The target is a DUF982 domain-containing protein from an unclassified Mesorhizobium, and the sequence used here may be just one domain of it. The site of interest is a mostly helical surface with a few adjoining loop residues, mixing hydrophobic, polar and charged side chains.

Target sequence: MSGFHSFSAPVAILWSRGTAHIGDVERALEEMQSWVRDKGLSPAIEAAYPICYGAIADTPSSTVEEARAAFIEAAKEAKVYREG

The binder was a nanobody of 113 residues, edited in its three binding loops, CDR1, CDR2 and CDR3.

Starting sequence: DVQLQASGGGSVQAGGSLRLSCVASQNISDFFLLGWYRQVPGSQRERVALIFIDYIEYAGSVEGRFTISRDNAKNSIYLQMNNLKPEDSAVYYCRALIVREYWGQGTQVTVSS

Folding the sequences together gives this model.
Amino acid sequence: MSGFHSFSAPVAILWSRGTAHIGDVERALEEMQSWVRDKGLSPAIEAAYPICYGAIADTPSSTVEEARAAFIEAAKEAKVYREG
Amino acid sequence: DVQLQASGGGSVQAGGSLRLSCVASQNISDFFLLGWYRQVPGSQRERVALIFIDYIEYAGSVEGRFTISRDNAKNSIYLQMNNLKPEDSAVYYCRALIVREYWGQGTQVTVSS
């Protein structure tokens, strides 16, 4: 793979002292990994991971926007999603 | 497709140990989730142990007795089961997840009192 798989729009999430803007699938995977370390593996994260990896695969099985939507659902489950 | 071959099951007395093995047909370093599950007839399959990236988790009923591990050079994941109890009797399945989910065929573990 050559470069990041950018979302059409970043996803705002809560960080310890503010808001982080997650703009690509690779960063979304890193964020969910940190949530697993903090809170354990959850259903939305488990569902999101194959969709995200499918979007960045050499032969994609999902789209970047499907990965974005799955990441949003994981962020909502983790109570860190910021609307707007 | 990924093939998963589970082995190491068998019969053991309570308090005994078994080591389950699961060999994958492709490089397991590419998988983000590796796990062991178990099922008795008439019940839902339950998670026993998992490795998610660098995170390891166990079911409460096996914590302190079971250890999940992997050997990337051998494309294998293991479940070391110590201090076995009759309630651990089940068919044990390995699981690997990358883009698609793969399950092994299962291996029977029986623990007698």

Each round edited the best design so far, called the baseline, and was compared with it. All structures and binding outcomes here were computed, and none was measured. The starting nanobody could not be placed on the target with confidence.

## Round 1: Position 52

Changing the binder's Phe52 to Thr, in CDR2, was inferior by the score. A large aromatic ring gave way to a small polar side chain, but neither design had a reliable pose, so contacts could not explain the result.

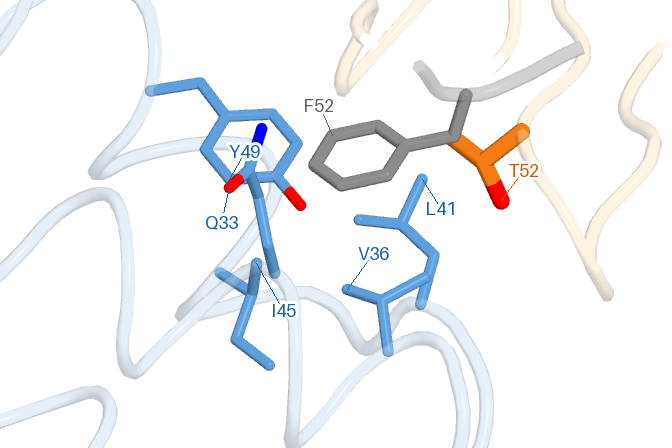
Phe52 to Thr, with the old side chain in gray, the new one in orange and target residues, including Val36, Leu41 and Tyr49, in blue. In every panel, a dashed line is a polar contact in that particular model; only those that persist from model to model count as bonds in the text.

## Round 2: Positions 52 and 53

With the binder edits Phe52 to Leu and Ile53 to Met, predicted affinity was lower. Both kept CDR2 hydrophobic, but the nanobody still lacked a well-defined position on the target.

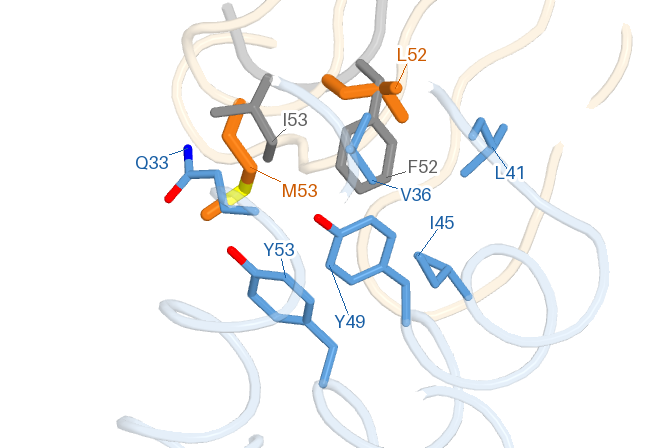
Phe52 to Leu and Ile53 to Met, near target Gln33, Val36, Leu41 and Tyr49.

## Round 3: Positions 53 and 57

Ile53 to Leu and Glu57 to Trp, both in CDR2, were together predicted to be damaging. Reshaping one side chain and trading an acid for a bulky ring produced no trustworthy contacts to interpret.

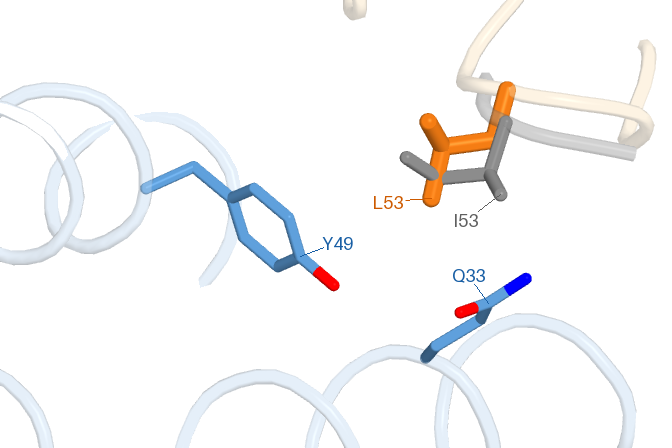
Ile53 to Leu beside target Gln33 and Tyr49.

## Round 4: Positions 52 and 55

A binder carrying Phe52 to Trp and Tyr55 to Gly was inferior by the score. One CDR2 ring grew and another vanished, but the pose was too uncertain to say which mattered. The starting design remained the baseline.

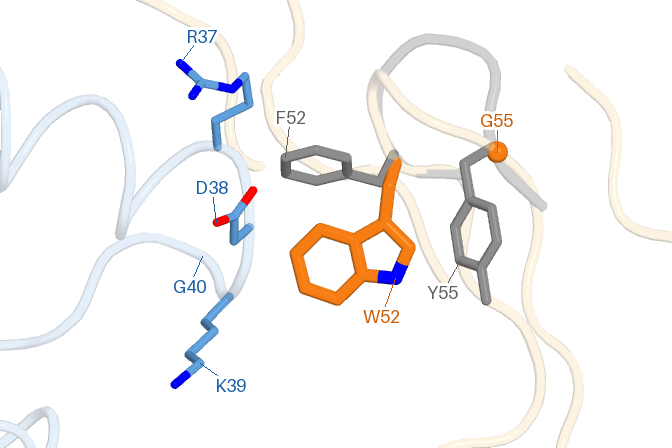
Phe52 to Trp and Tyr55 to Gly near target Arg37, Asp38, Lys39 and Gly40, with the old binder laid onto the new pose.

## Round 5: Positions 33 and 53

Leu33 to Glu in CDR1 came with Ile53 to Tyr in CDR2, and the modelled interface improved. A credible pose appeared, in which the binder's new Tyr53 lay against target Gln33 and Tyr49 and hydrogen-bonded to the target's own Tyr53. Tyrosine plausibly suited this partly polar patch by offering both a ring and a hydroxyl.

Binder Glu33 rested against target Glu46, a pairing of like charges that is usually unfavorable. The tyrosine therefore looked the likelier contributor, though the edits were not tested separately. Both were carried forward.

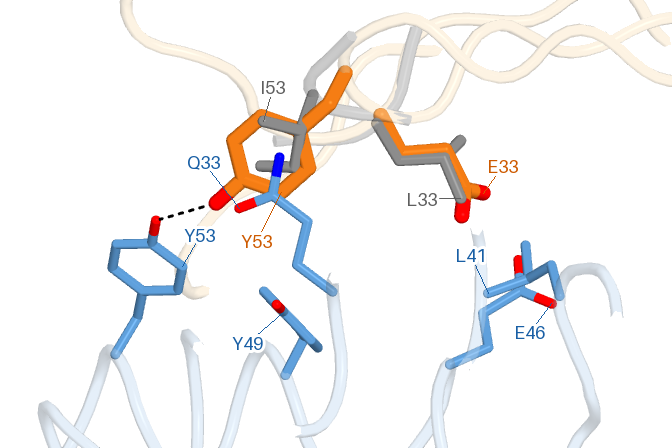
Ile53 to Tyr and Leu33 to Glu, with target Gln33, Glu46, Tyr49 and Tyr53.

## Round 6: Positions 32 and 99

Phe32 to Tyr in CDR1 and Val99 to Thr in CDR3 gave lower predicted affinity. In the baseline, binder Phe32 had met target Tyr49, Pro50 and Tyr53, while binder Val99 had touched target Tyr53 and Gly54. The variant lost its defined pose. Each edit brought a hydroxyl to a packed surface, where burying one can be costly, but neither could be blamed alone.

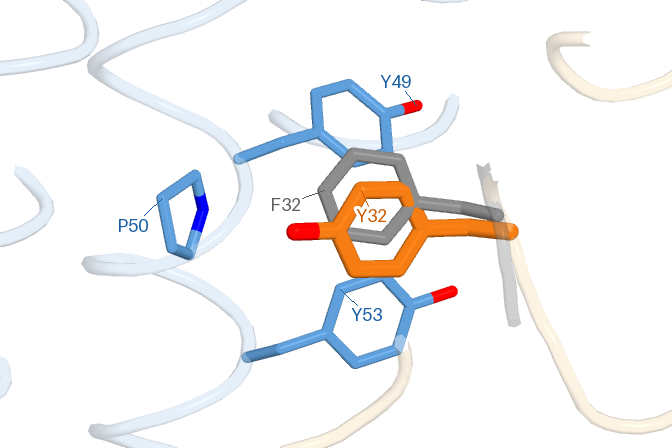
Phe32 to Tyr beside target Tyr49, Pro50 and Tyr53.

## Round 7: Position 55

The single binder edit Tyr55 to Thr was predicted to be severely damaging. This CDR2 ring had covered target Val36, Gly40 and Leu41, where a helix meets a loop, and without it the placement became uncertain. Glycine leaves room for a flat ring to approach the backbone, and threonine was probably too short to span that surface.

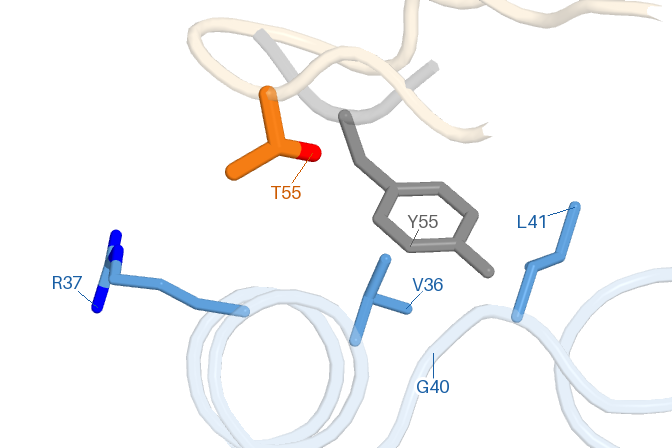
Tyr55 to Thr, with target Val36, Arg37, Gly40 and Leu41.

## Round 8: Position 99

Changing the binder's Val99 to Phe gave higher predicted affinity. Valine had contacted target Tyr53 and Gly54, whereas phenylalanine kept the Tyr53 contact and reached target Ala57 in place of Gly54. The larger nonpolar side chain probably covered the target's ring and the nearby methyl group more fully. The edit joined the baseline.

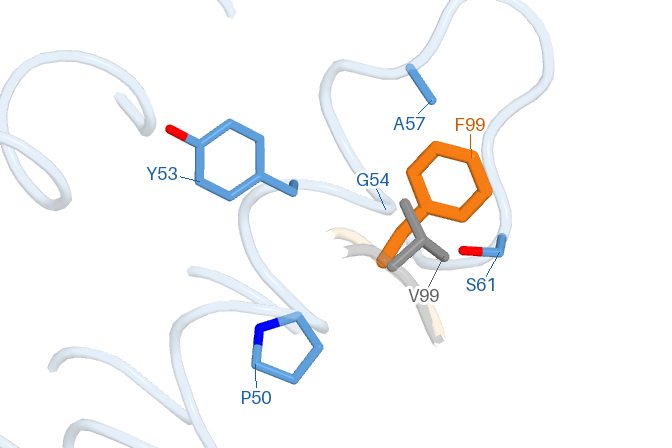
Val99 to Phe near target Tyr53, Gly54 and Ala57.

## Round 9: Positions 33 and 55

The modelled interface deteriorated sharply with the binder edits Glu33 to Gln and Tyr55 to Leu. Glutamine removed the like charge beside target Glu46, yet no reliable pose survived. Leucine may have been a poor substitute for the ring over target Val36, Gly40 and Leu41. That would agree with round 7, although the glutamine could also have contributed.

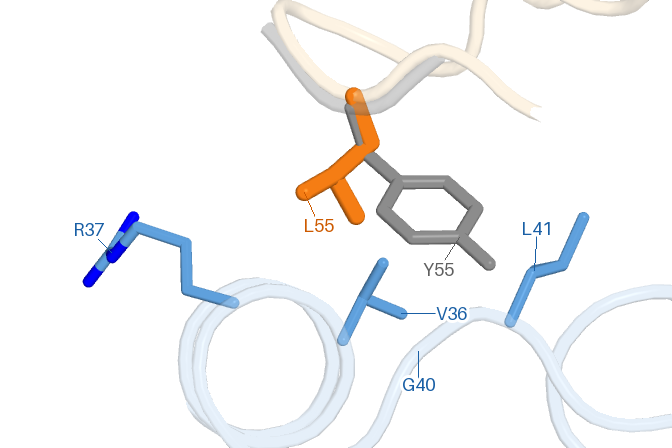
Tyr55 to Leu near target Val36, Gly40 and Leu41, with the variant laid onto the earlier design's pose.

## Round 10: Positions 52 and 57

Phe52 to Thr plus Glu57 to Gln made the binder far inferior by the score. Its Phe52 had nestled among target Val36, Leu41 and Tyr49, while its Glu57 had only grazed Leu41. The variant could not be placed confidently, and losing the ring from that hydrophobic cluster seemed the more likely cause.

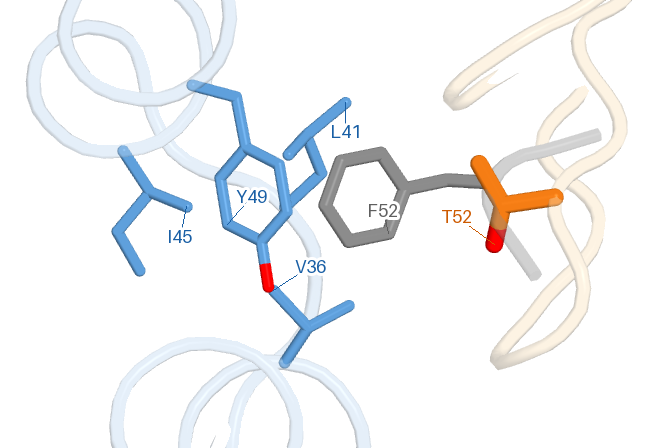
Phe52 to Thr among target Val36, Leu41, Ile45 and Tyr49, with the variant laid onto the earlier design's pose.

## Round 11: Positions 33 and 52

Predicted affinity was much lower after the binder edits Glu33 to Gly and Phe52 to Leu. The pose again became uncertain, despite the removal of the charge near target Glu46. Leucine may have fitted target Val36, Leu41 and Tyr49 less well than a ring, and glycine may have loosened CDR1.

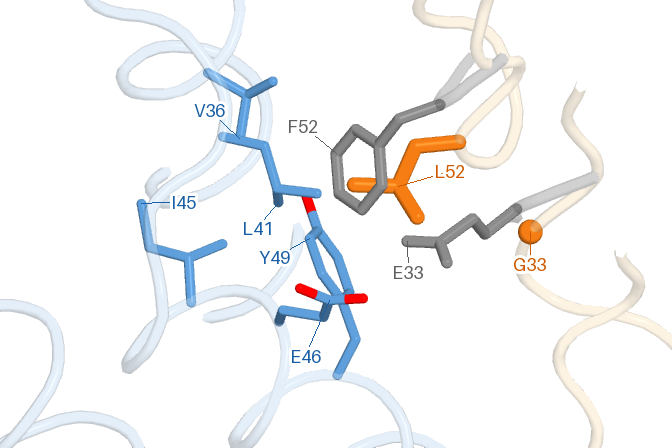
Phe52 to Leu and Glu33 to Gly, with target Val36, Leu41, Glu46 and Tyr49.

## Round 12: Positions 32 and 98

Together, the binder edits Phe32 to Tyr and Ile98 to Gly were predicted to be highly advantageous. Binder Tyr32 stayed against target Tyr49 and Tyr53 but left Pro50. In CDR3, Gly98 only brushed target Tyr53, which isoleucine had pressed against.

Contacts shifted elsewhere too. The binder's Tyr53 moved its hydrogen bond from target Tyr53 to target Tyr49, its Phe99 gained target Ile56, and its Glu33 no longer leaned on target Glu46. Removing bulk at position 98 may have let the loops settle differently. Phe32 to Tyr had also been part of the losing pair in round 6, so its own contribution remained unclear. Both edits entered the baseline.

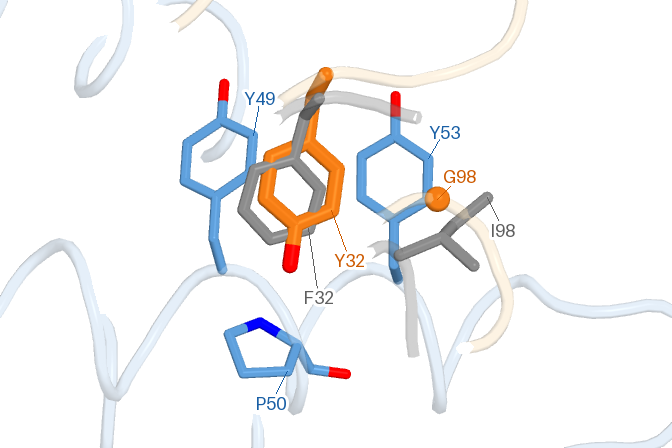
Phe32 to Tyr and Ile98 to Gly beside target Tyr49, Pro50 and Tyr53.

## Round 13: Positions 55 and 99

With Tyr55 to Ser and Phe99 to Arg in the binder, the modelled interface deteriorated badly. One ring had covered target Val36, Gly40 and Leu41, and the other target Tyr53, Ile56 and Ala57. A small polar residue and a charged one were presumably poor matches for these largely nonpolar patches, and no dependable pose remained.

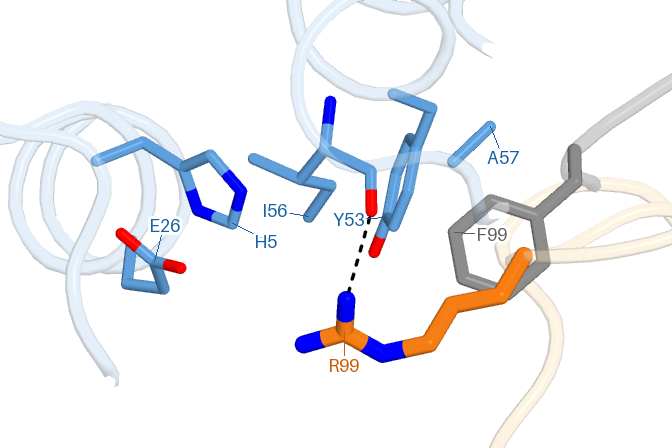
Phe99 to Arg near target Tyr53, Ile56 and Ala57.

## Round 14: Position 32

On its own, the binder edit Tyr32 to Leu left predicted affinity far lower. The tyrosine had lain against target Tyr49 and Tyr53, and the leucine variant had no clear placement. Hydrophobicity alone was apparently not enough here, which suggests that the two target rings favored an aromatic partner.

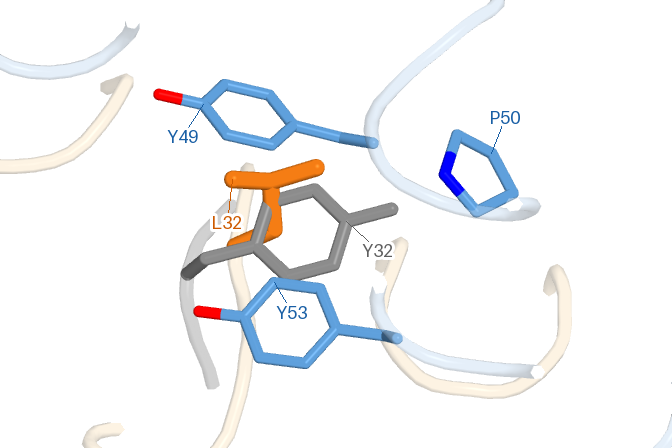
Tyr32 to Leu, with target Tyr49, Pro50 and Tyr53.

## Round 15: Positions 32 and 99

Tyr32 to Phe and Phe99 to Val restored two of the binder's original residues, and the result was far inferior by the score. This time the pose stayed well defined. Binder Phe32 contacted target Tyr49, Pro50 and Tyr53, but binder Val99 reached only target Ala57, giving up Tyr53 and Ile56. The smaller CDR3 footprint was a plausible cause, in line with round 8, though the lost hydroxyl at position 32 may also have mattered.

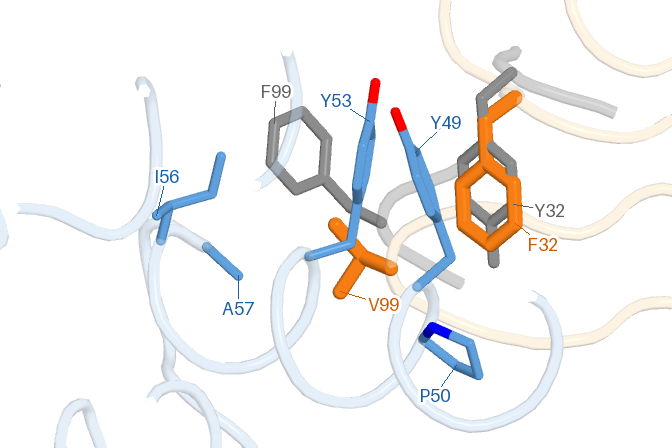
Tyr32 to Phe and Phe99 to Val, with target Tyr49, Pro50, Tyr53, Ile56 and Ala57.

## Round 16: Positions 33 and 52

Pairing Glu33 to Val with Phe52 to Ala in the binder was predicted to be very damaging. By now its Glu33 made only glancing contact with target Leu41, whereas its Phe52 still sat against target Val36, Leu41 and Tyr49. Alanine would leave most of that space empty, which may explain why the pose became unreliable.

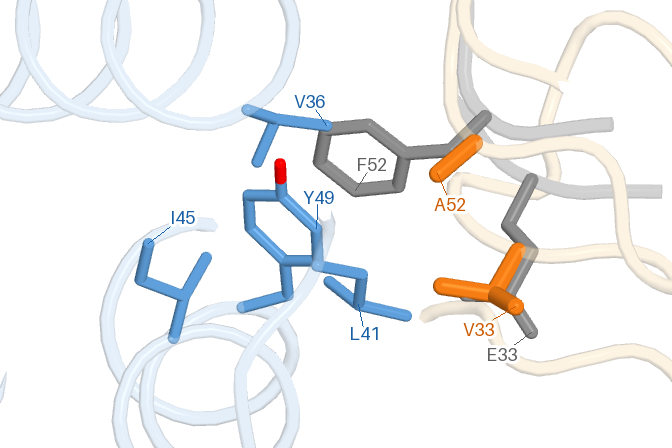
Phe52 to Ala and Glu33 to Val near target Val36, Leu41, Ile45 and Tyr49.

## Round 17: Position 97

Leu97 to Gln, in CDR3, was predicted to be tolerated, with essentially no change. Leucine had made no consistent contact with the target, and glutamine merely skimmed target Pro50. A position at the rim probably had little to gain or lose from turning polar. The baseline kept Leu97.

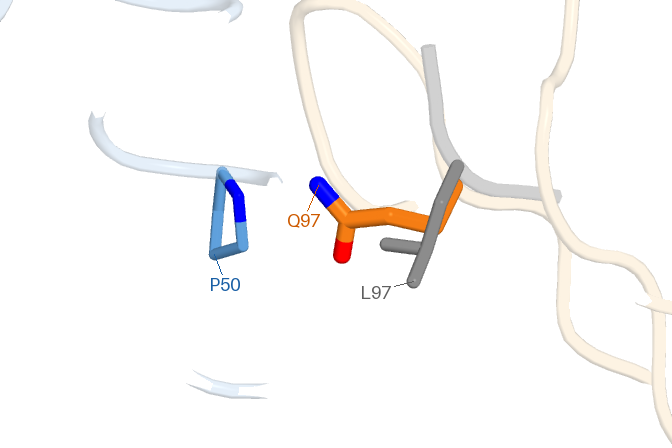
Leu97 to Gln beside target Pro50.

## Round 18: Positions 32 and 52

The binder edits Tyr32 to Leu and Phe52 to Leu gave much lower predicted affinity. Both rings had touched target Tyr49, with the first also meeting target Tyr53 and the second target Val36 and Leu41. No convincing pose remained. Since Tyr32 to Leu had caused a large drop alone, this round said little about position 52.

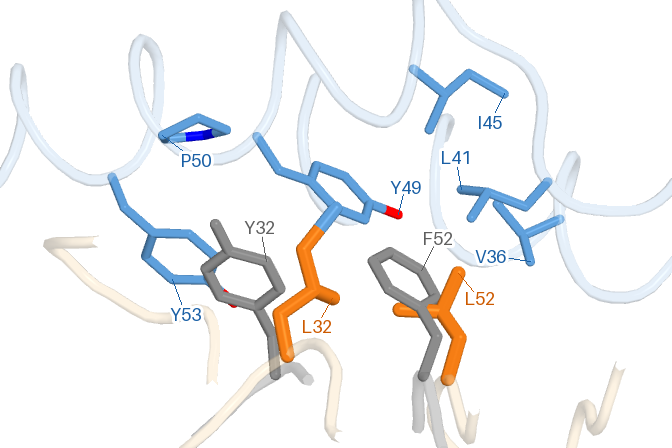
Phe52 to Leu and Tyr32 to Leu, with target Val36, Leu41, Tyr49 and Tyr53.

## Round 19: Position 53

When the binder's Tyr53 was changed to Leu, the modelled interface deteriorated. Leucine still touched target Gln33 but lost both the packing and the hydrogen bond with target Tyr49. Those losses probably explained the decline, as leucine has neither a ring nor a hydroxyl. The tyrosine stayed.

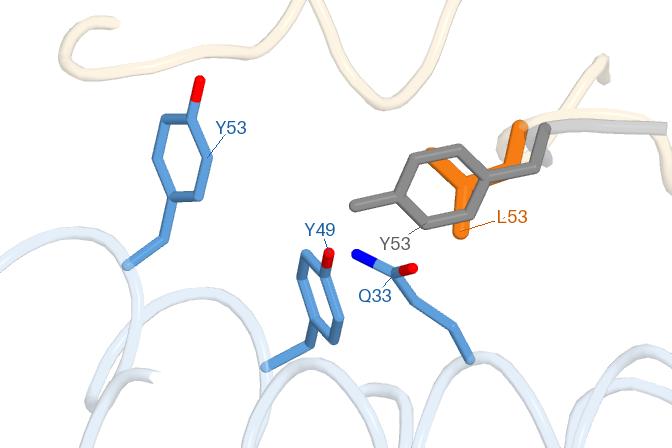
Binder Tyr53 to Leu, with target Gln33, Tyr49 and Tyr53.

## The resulting design

The best design was the baseline from round 12, far superior to the start by the score and with a confidently modelled interface. It carried Phe32 to Tyr, Leu33 to Glu, Ile53 to Tyr, Ile98 to Gly and Val99 to Phe.

Final sequence: DVQLQASGGGSVQAGGSLRLSCVASQNISDFYELGWYRQVPGSQRERVALIFYDYIEYAGSVEGRFTISRDNAKNSIYLQMNNLKPEDSAVYYCRALGFREYWGQGTQVTVSS

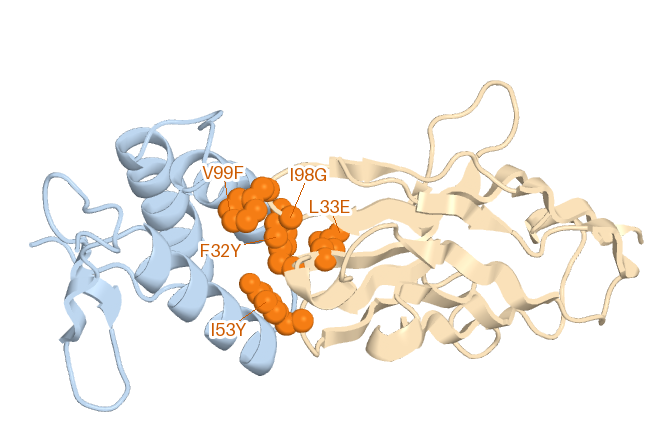
The whole final complex, with the target in pale blue, the binder in pale orange and the side chains that differ from the start as orange spheres.

## What this target wants

The predictions favor aromatic side chains from all three loops, many gathered around the target's Tyr49 and Tyr53. Binder Tyr32 met both of those rings, binder Tyr53 added packing and a hydrogen bond to target Tyr49, and binder Phe99 covered target Tyr53, Ile56 and Ala57. Binder Phe52 and Tyr55 shared the hydrophobic patch at target Val36 and Leu41. Single edits supported rings at positions 32, 53, 55 and 99. Every variant that replaced Phe52 also fared worse, though most carried a second edit.

Two unedited binder residues completed the modelled interface: Leu50 lay against target Leu41, and framework Arg47 formed a salt bridge with target Glu46. These contacts suggest keeping a hydrophobic residue and a positive charge, respectively. Glycine at binder position 98 was favored in combination with Tyr32, position 97 accepted a polar residue, and the value of Glu33 was never isolated.

Above all, the predictions argue against replacing the interface rings with small, polar or charged side chains. Even leucine, hydrophobic as it is, came with lower predicted affinity wherever it replaced one of them.